A phenylalanine at the very end of the chain marked one edge of the binding site on TusC, a protein from Enterobacterales. It closed a β-strand that lay beside a helix with a largely hydrophobic face, and a 77-residue minibinder was modelled across both. All structures and binding effects described here were predicted by computation, and none should be taken as an experimental result.

Target sequence: MKSIAFIFTNGPYGNTSSSEGLDLLLAISSLSKSNKIGVFFISDGVLLLLSKQQPAKILAKNFTVKFSILSIYDINQIYMCADSAMERGLNSNIEYILDFEFLSAKYLRHYLSKYNVILTF

Starting binder: MSEETIRITVKSKDELEKAWEIIALLLLEDGDEDNEELVEKFVKFFKEKFPDKSEEELLERIKEAYEDGEVEDFIDD

Co-folded model of the target and the binder:
């Protein structure tokens, strides 16, 4: 199977784009080899991986707990734009729902060039 | 020149459906395993997201698109 990159650019609030992207990502991750799938968080998408920092009354975060399922499928090509995170006050000291690697915007573009299919949400 | 990369930015239900279809086509492309069984499992997820279509209609649509080479339409984007 050709390699597939999922790019999440929208946060957990205000639209369903990230929830729909996650549903597709989980469907293919359950059926395919984990080394063919990369997941990239940029712009507002960096907010999707925040874990229990806010009270549970924030309704938009209900679907984001499902990102943790990626570790069950051994998806380990997971990257977050360091520049996008810094702009939003995020750093390595914050509790995230997944393990990932911070990359500069330049290195993200380089890593993305290795994928045959790019889906952006 | 053109890149050999398929890119879809999903902004609408039509683009979401296309993203689901492309993934199904990629599962058929691989010759290493029983890809028809994998595609059948994947189509069950696809139908849950687009319930107006039957599994048989989706499978037929995907197989026809694969045989016609429609995946290549996105390579030049």
């Amino acid at each position: 199977m050709k390699s597939i990159a999922f790019i999440f650019t929208n946060g957990p609030y205000g639209n369903t784009s990230s929830s729909e992207g996650l549903d597709l990502l989980l469907a293919i991750s359950s059926l395919s080899k984990s080394n063919k799938i990369g997941v990239f968080f940029i712009s507002d998408g960096v907010l999707l991986l925040l874990s229990k920092q806010q009270p549970a009354k924030i309704l938009a975060k209900n679907f984001t707990v499902k990102f943790s399922i990626l570790s069950i499928y051994d998806i380990n090509q997971i990257y977050m734009c360091a520049d996008s995170a810094m702009e939003r006050g995020l750093n390595s000291n914050i509790e995230y729902i997944l393990d990932f690697e911070f990359l500069s915007a330049k290195y993200l573009r380089h890593y993305l060039s290795k994928y045959n299919v790019i889906l952006t949400f | 020149m053109s890149e050999e990369t398929i890119r879809i930015t999903v902004k609408s239900k039509d683009e979401l459906e296309k993203a689901w279809e492309i993934i199904a086509l990629l599962l058929l492309e691989d010759g290493d395993e029983d890809n028809e069984e994998l595609v059948e499992k994947f189509v069950k997820f696809f139908k849950e997201k687009f319930p107006d279509k039957s599994e048989e209609e989706l499978l037929e649509r995907i197989k026809e698109a694969y045989e016609d080479g429609e995946v290549e339409d996105f390579i030049d984007d």

In the starting complex, binder residues I6, I8 and V10 paired through their backbones with target residues N116, I118 and T120. The binder's first helix brought W20, I23, L26 and L27 against the target, while E29 and D30 reached its N-terminus. From the binder's second helix, F42 and F45 rested on the target helix, and K49 formed salt bridges with target E20 and D23. Each trial applied several edits together to the best design so far.

## Trial 1: The end of the first helix

L26Y+L27H+E29D underperformed the starting design in silico and was discarded. Binder Y26 gained a backbone hydrogen bond to target K2 but left target I4, while H27 added hydrogen bonds to target K2 and S32. The shorter D29 lost the salt bridge to target K2, and binder D30 lost its hydrogen bond to target M1. The new polar contacts may not have repaid these losses.

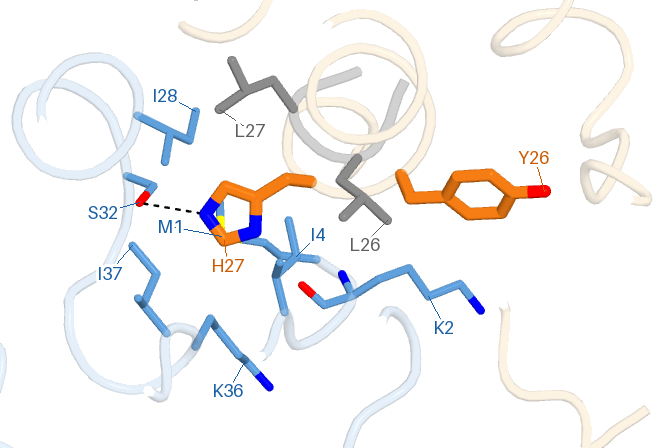
L27H and L26Y near target K2, I4, I28 and S32, with the old binder laid onto the new pose, old side chains in gray, new ones in orange and target residues in blue. Here and below, any dashes link polar atoms that lie close in one sampled model; a bond that most other predictions lack is treated as absent in the text.

## Trial 2: Two tyrosines and an amide

I6Y+L16Y+D30N scored below the starting design. Binder Y6 kept its strand pairing but no longer lay against target V117, whereas Y16 and N30 retained their partners. Elsewhere, binder I23, L26 and L27 lost contact with target I4, K2 and I28, respectively, which suggested looser seating of the first helix.

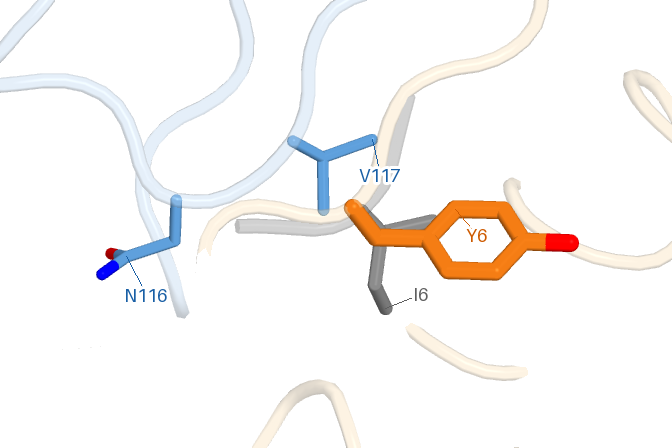
I6Y beside target N116 and V117.

## Trial 3: Arginine at position 27

With L27R+E33D+L38M, the binder underperformed the starting design in silico. R27 exchanged leucine's contact with target I28 for a hydrogen bond to the backbone of target L31. Binder M38 settled against L31 too, and position 33 remained off the interface. Lost hydrophobic cover may have mattered, as may the broken polar links to target M1 and K2.

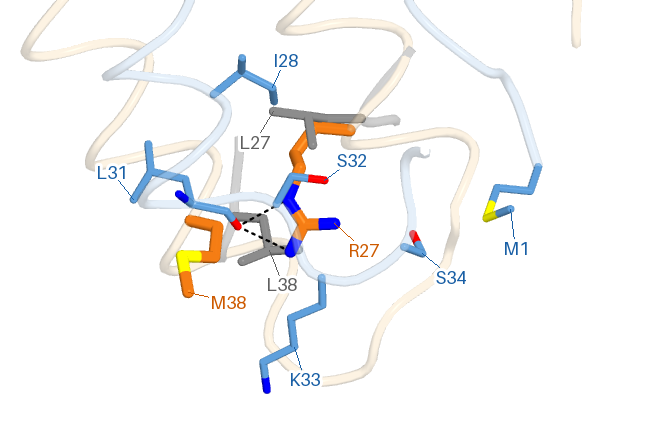
L27R and L38M with target I28, L31 and S32.

## Trial 4: Positions 5, 29 and 30

T5I+E29L+D30E also scored below the starting design. Binder I5 touched target I118 as threonine had. L29, lacking a charge, gave up the salt bridge to target K2, and E30 only grazed that lysine instead of bonding to target M1. Release of the target's N-terminus was the likeliest cost.

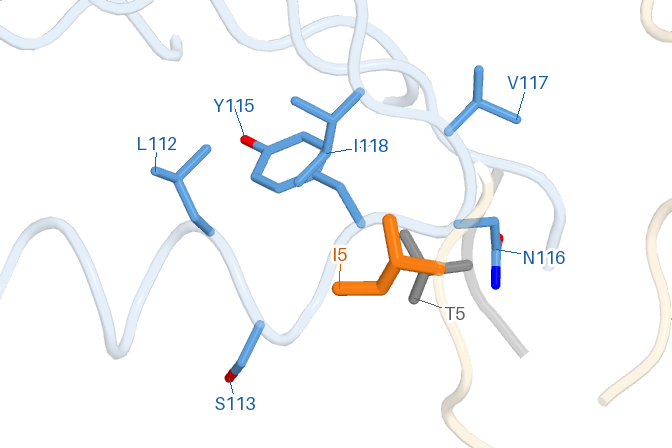
T5I beside target S113, Y115, N116 and I118.

## Trial 5: Glutamate at position 27

R7L+L26F+L27E scored far below the starting design. Binder L7 still met target I118, but F26 lost target I4. E27 hydrogen-bonded to target N35 while remaining against target I28, plausibly a poor neighbour for a carboxylate that needs solvation. Binder D30 and F42 also parted from target M1 and L24, respectively.

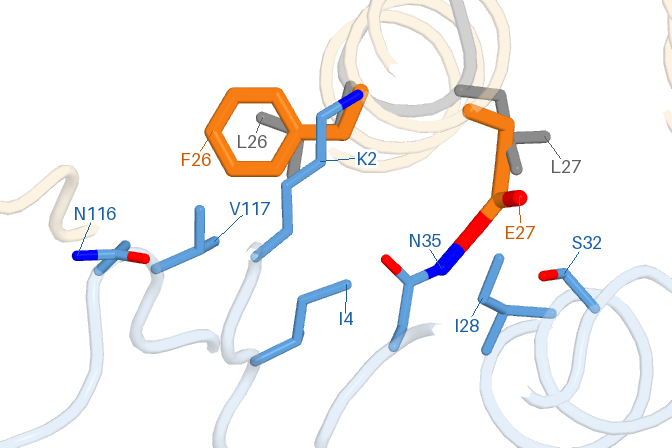
L26F and L27E among target K2, I4, I28, N35 and V117.

## Trial 6: Branched side chains

T5I+I6V+F74I scored about level with the starting design, which was retained. Binder I5 and V6 preserved the contacts with target I118 and V117, and position 74 had no lasting target contact in either form. Valine suits a β-strand much as isoleucine does, consistent with the unchanged backbone pairing.

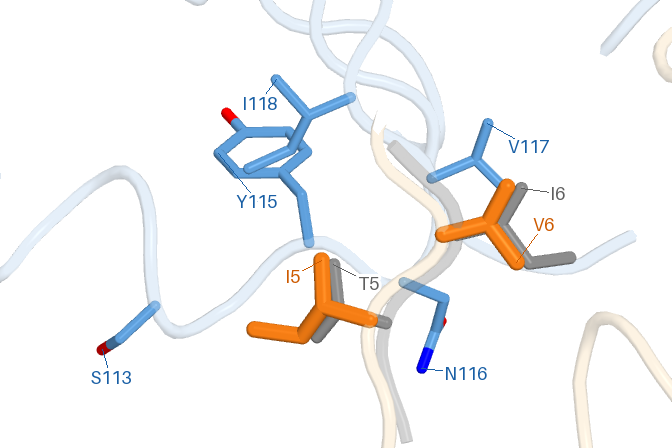
I6V and T5I along target N116, V117 and I118.

## Trial 7: Two aspartates and an asparagine

The L27D+L38D+K49N variant underperformed the starting design in silico by a wide margin. Binder D27 left target I28, and D38 lay against the nonpolar target L31. Neutral N49 could not replace lysine's salt bridges to target E20 and D23. Both hydrophobic and charge complementarity therefore appeared to suffer, although their shares could not be separated.

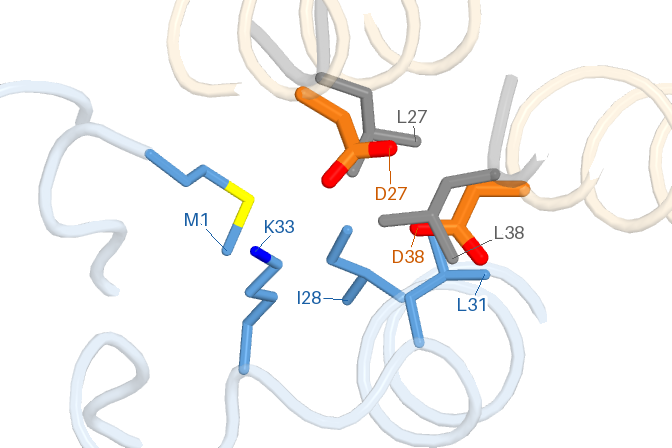
L27D and L38D near target M1, I28, L31 and K33.

## Trial 8: Three smaller side chains

V10S+W20M+K49A fell far below the starting design in score. Binder V10 had touched target F121, W20 had covered target L24 and A27, and K49 had engaged the acidic pair on the target helix. The variant could not be placed reliably on the target, so its contacts were unknown. Trimming all three may have removed too much support.

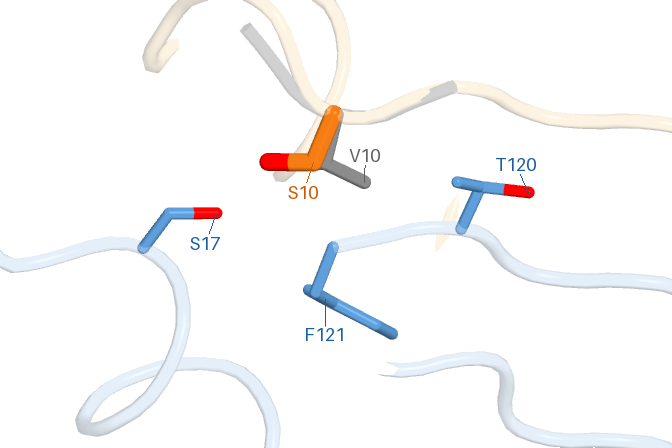
V10S with target S17, T120 and F121.

## Trial 9: Aspartate at position 26

I8L+I22M+L26D roughly matched the starting design in silico and was not adopted. Binder L8 preserved the strand pairing and the contact with target L119, while M22 only brushed the target strand. D26 traded target I4 and V117 for contact with target M1 and a hydrogen bond to the K2 backbone. This edge of the site apparently could accommodate a polar residue.

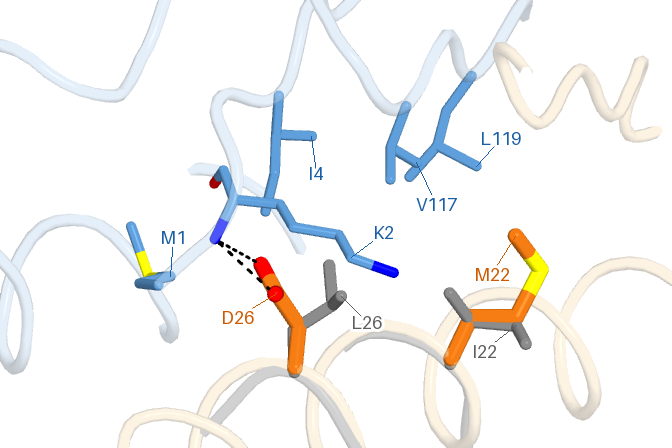
L26D and I22M near target M1, K2, I4, V117 and L119.

## Trial 10: Both ends of the strand

T5M+V10F+E29Q greatly underperformed the starting design in silico. Binder M5 added contact with target S113, and F10 reached target L119 while keeping T120 and F121. Q29 lost the salt bridge to target K2, but that loss had accompanied milder setbacks in trials 1 and 4. The contacts did not explain the size of the decline.

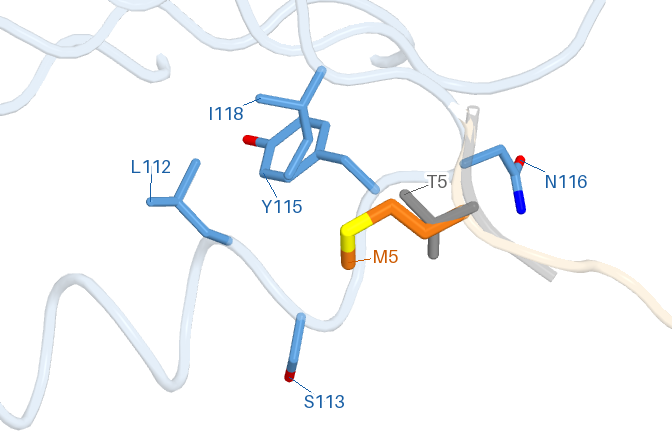
T5M beside target S113, Y115 and I118.

## Trial 11: Isomers and a longer acid

I8L+L27I+D30E outperformed the starting design in silico and became the best design so far. Binder L8 and I27 kept their respective partners, target L119 and I28. E30 still touched target M1, though without the hydrogen bond, and binder L38 closed onto target L31. A subtly improved hydrophobic fit was plausible, but no single edit could be credited. All three were carried forward.

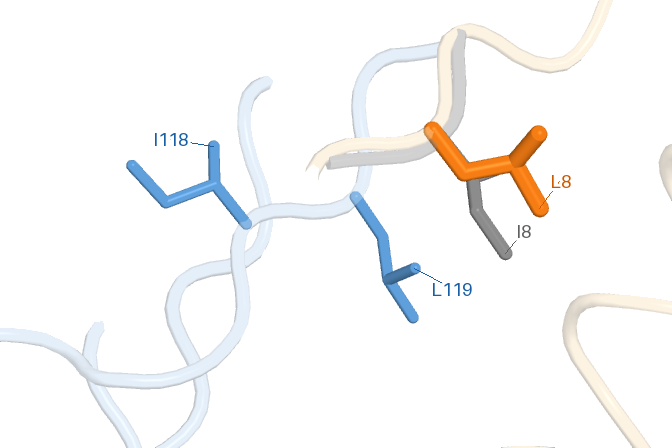
I8L against target I118 and L119.

## Trial 12: Two basic residues and a leucine

Adding T5K+I23L+L38R gave a design that scored above that of trial 11 and replaced it. Binder L23 kept the contacts with target I4, L24, I28 and L119 and also reached target F6, suggesting that leucine's branching fitted the groove between helix and sheet. K5 left target I118 to hydrogen-bond with the backbone of target S113. R38 bonded to the backbone of target L31, despite the like charge of target K33 nearby.

The end of the first helix also changed partners. Binder E30 moved from target M1 to the loop around target S32, and L26 gained a backbone hydrogen bond to target N35. Any of these changes might have contributed, and all three edits were kept.

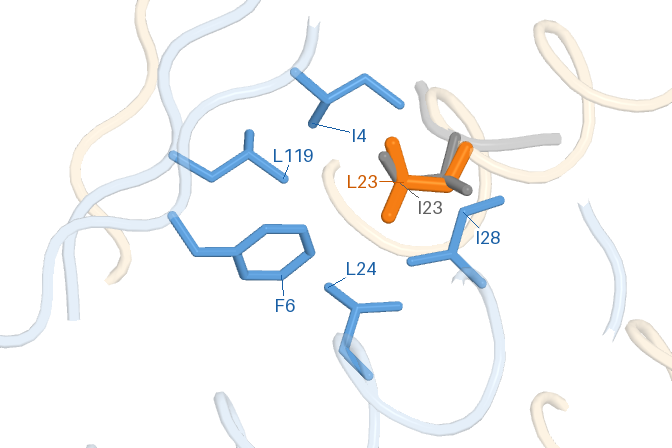
I23L among target I4, F6, L24, I28 and L119.

## Trial 13: Arginine at position 42

L16I+E30Q+F42R scored far below the trial 12 design. Binder F42 had spanned target L24, A27, I28 and L31, whereas R42 touched only the last. Q30 replaced glutamate's loop network with a hydrogen bond to the target L31 backbone, and I16 stayed on target E20. Binder L23 also withdrew from target I4 and F6, suggesting that the disturbance spread into the groove.

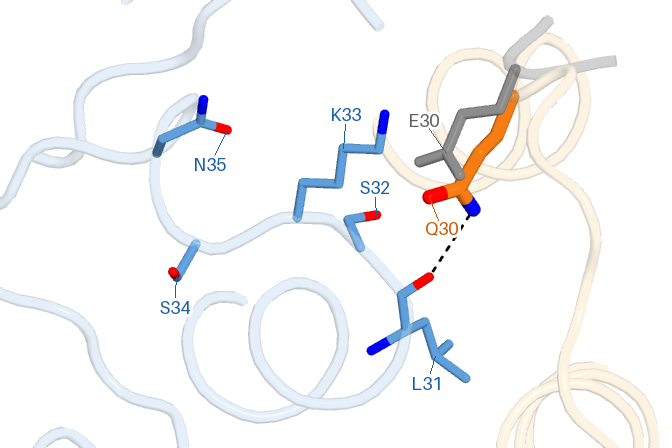
E30Q beside target L31, S32, K33, S34 and N35.

## Trial 14: Methionine, glutamine and tyrosine

I27M+E29Q+F42Y heavily underperformed the best design so far in silico. Binder M27 shifted from target I28 to L31, and Y42 likewise retained only L31, while position 29 remained marginal. Binder A19 and L23 lost contacts with the target's strands. Tyrosine's hydroxyl may have been hard to accommodate on the nonpolar patch, although M27 could also have contributed.

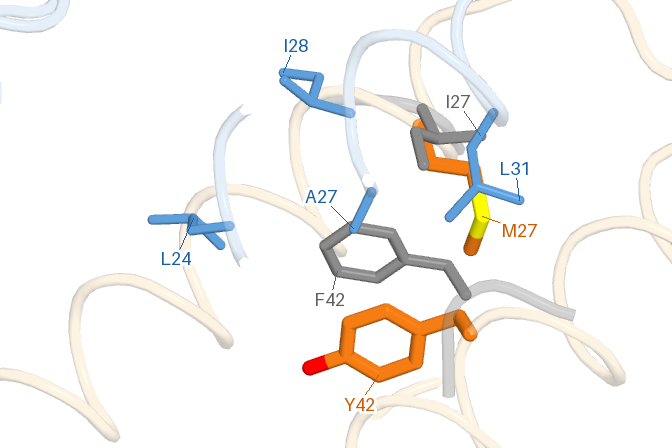
F42Y and I27M with target L24, A27, I28 and L31.

## Trial 15: Two lysines and a strand residue

K5I+I6V+K41E scored on a par with the best design so far and was not carried forward. Binder I5 exchanged the hydrogen bond to target S113 for contact with target N116, V6 maintained the strand pairing, and E41 still lay against target L31. Neither binder lysine seemed essential.

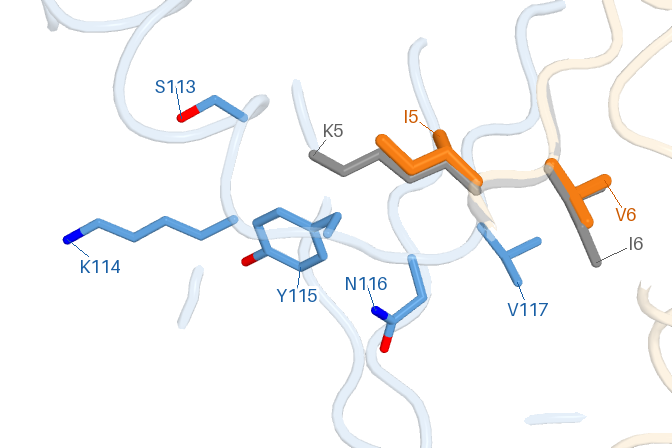
I6V and K5I near target S113, N116 and V117.

## Trial 16: Glutamine at position 23

The combination L23Q+L26V+F42L scored below the best design so far. Binder Q23 hydrogen-bonded to the backbone of target L24 but lost target I4, F6 and L119. V26 also left target I4, and L42 covered target A27 and L31 without reaching L24 or I28. One polar and two smaller side chains probably filled the hydrophobic site less completely.

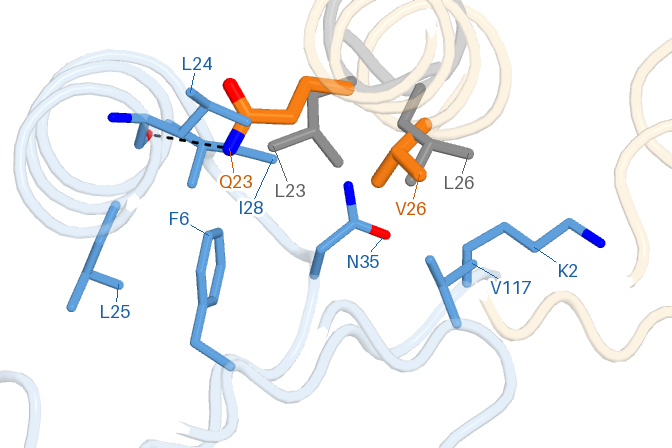
L23Q and L26V among target K2, F6, L24, I28 and N35.

## Trial 17: Two arginines and a tyrosine

With E3R+L16R+F42Y, the binder scored far below the best design so far. R3 stayed off the interface and R16 remained against target E20, but Y42 barely reached target L31 and lost the rest of its patch. Binder A19 and L23 lost the same contacts as in trial 14, which pointed to the shared F42Y edit without isolating it.

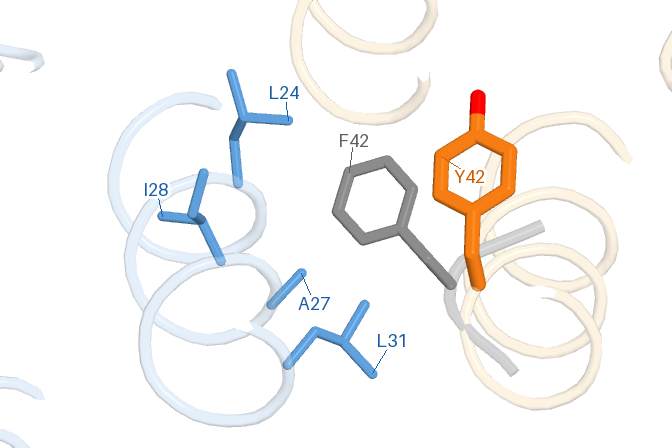
F42Y beside target L24, A27, I28 and L31.

## Trial 18: Positions 6, 42 and 49

I6L+F42Y+K49G underperformed the best design so far in silico by a large margin. Binder L6 behaved like isoleucine on the target strand, but neither Y42 nor G49 held a lasting contact, and binder L26 and E30 let go of target N35. The second helix appeared to have lost its hydrophobic and electrostatic anchors together.

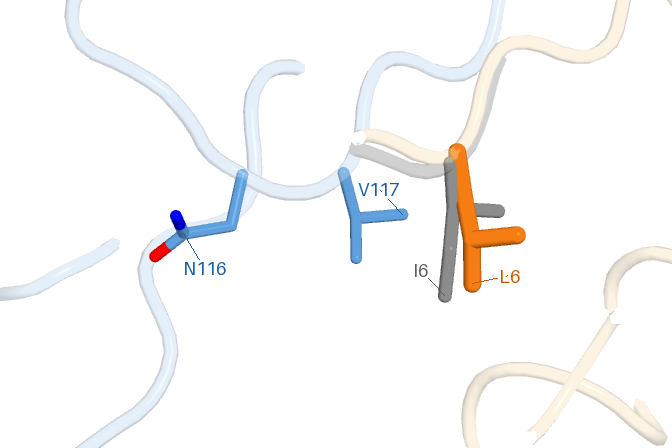
I6L alongside target N116 and V117.

## Trial 19: Shorter side chains

I6V+E30D+R38A scored below the best design so far. Binder V6 preserved the strand contacts, but D30 turned from the target loop to target M1, and A38 could not reproduce arginine's hydrogen bond to target L31. The salt bridge between binder D34 and target K33 also disappeared. Because I6V had been tolerated in trials 6 and 15, the lost contacts around the loop were the likelier cause.

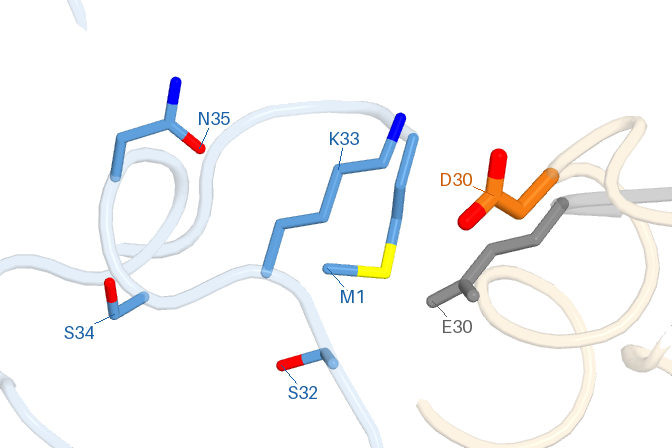
E30D with target M1, S32, K33, S34 and N35.

## The resulting design

The best design overall came from trial 12. It carried T5K+I8L+I23L+L27I+D30E+L38R, scored above the start and had a confidently predicted interface.

Final binder: MSEEKIRLTVKSKDELEKAWEILALLILEEGDEDNEERVEKFVKFFKEKFPDKSEEELLERIKEAYEDGEVEDFIDD

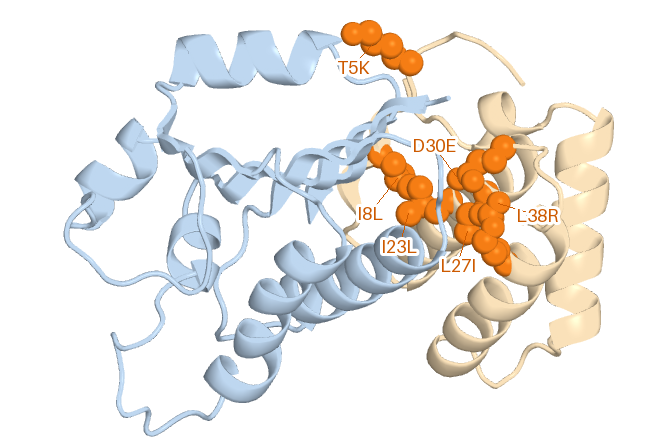
The whole final complex, with the target in pale blue, the binder in pale orange and side chains that differ from the start as orange spheres.

Since edits always came in groups, the preferences at single positions remained inferences. The predictions favored a binder strand paired with target N116 to T120, carrying aliphatic residues at positions 6, 8 and 10. Beside it they favored a close hydrophobic fit, with binder L23 in the groove reaching target F6, I27 on target I28, and W20, F42 and F45 over the target helix. Around this core, they favored binder K49 against target E20 and D23, and long polar side chains, E30 and R38, able to hydrogen-bond with the target from L31 to N35.

Binder positions 5 and 41 appeared permissive, and position 26 accepted aspartate in one combination. The predictions argued against polar residues at binder positions 23 and 27, against serine or phenylalanine at 10, and against shortening or neutralizing E30 once it engaged the loop. Most consistently, they favored keeping the binder's K49 and F42: every variant that replaced either scored lower, even when phenylalanine gave way to the closely related tyrosine.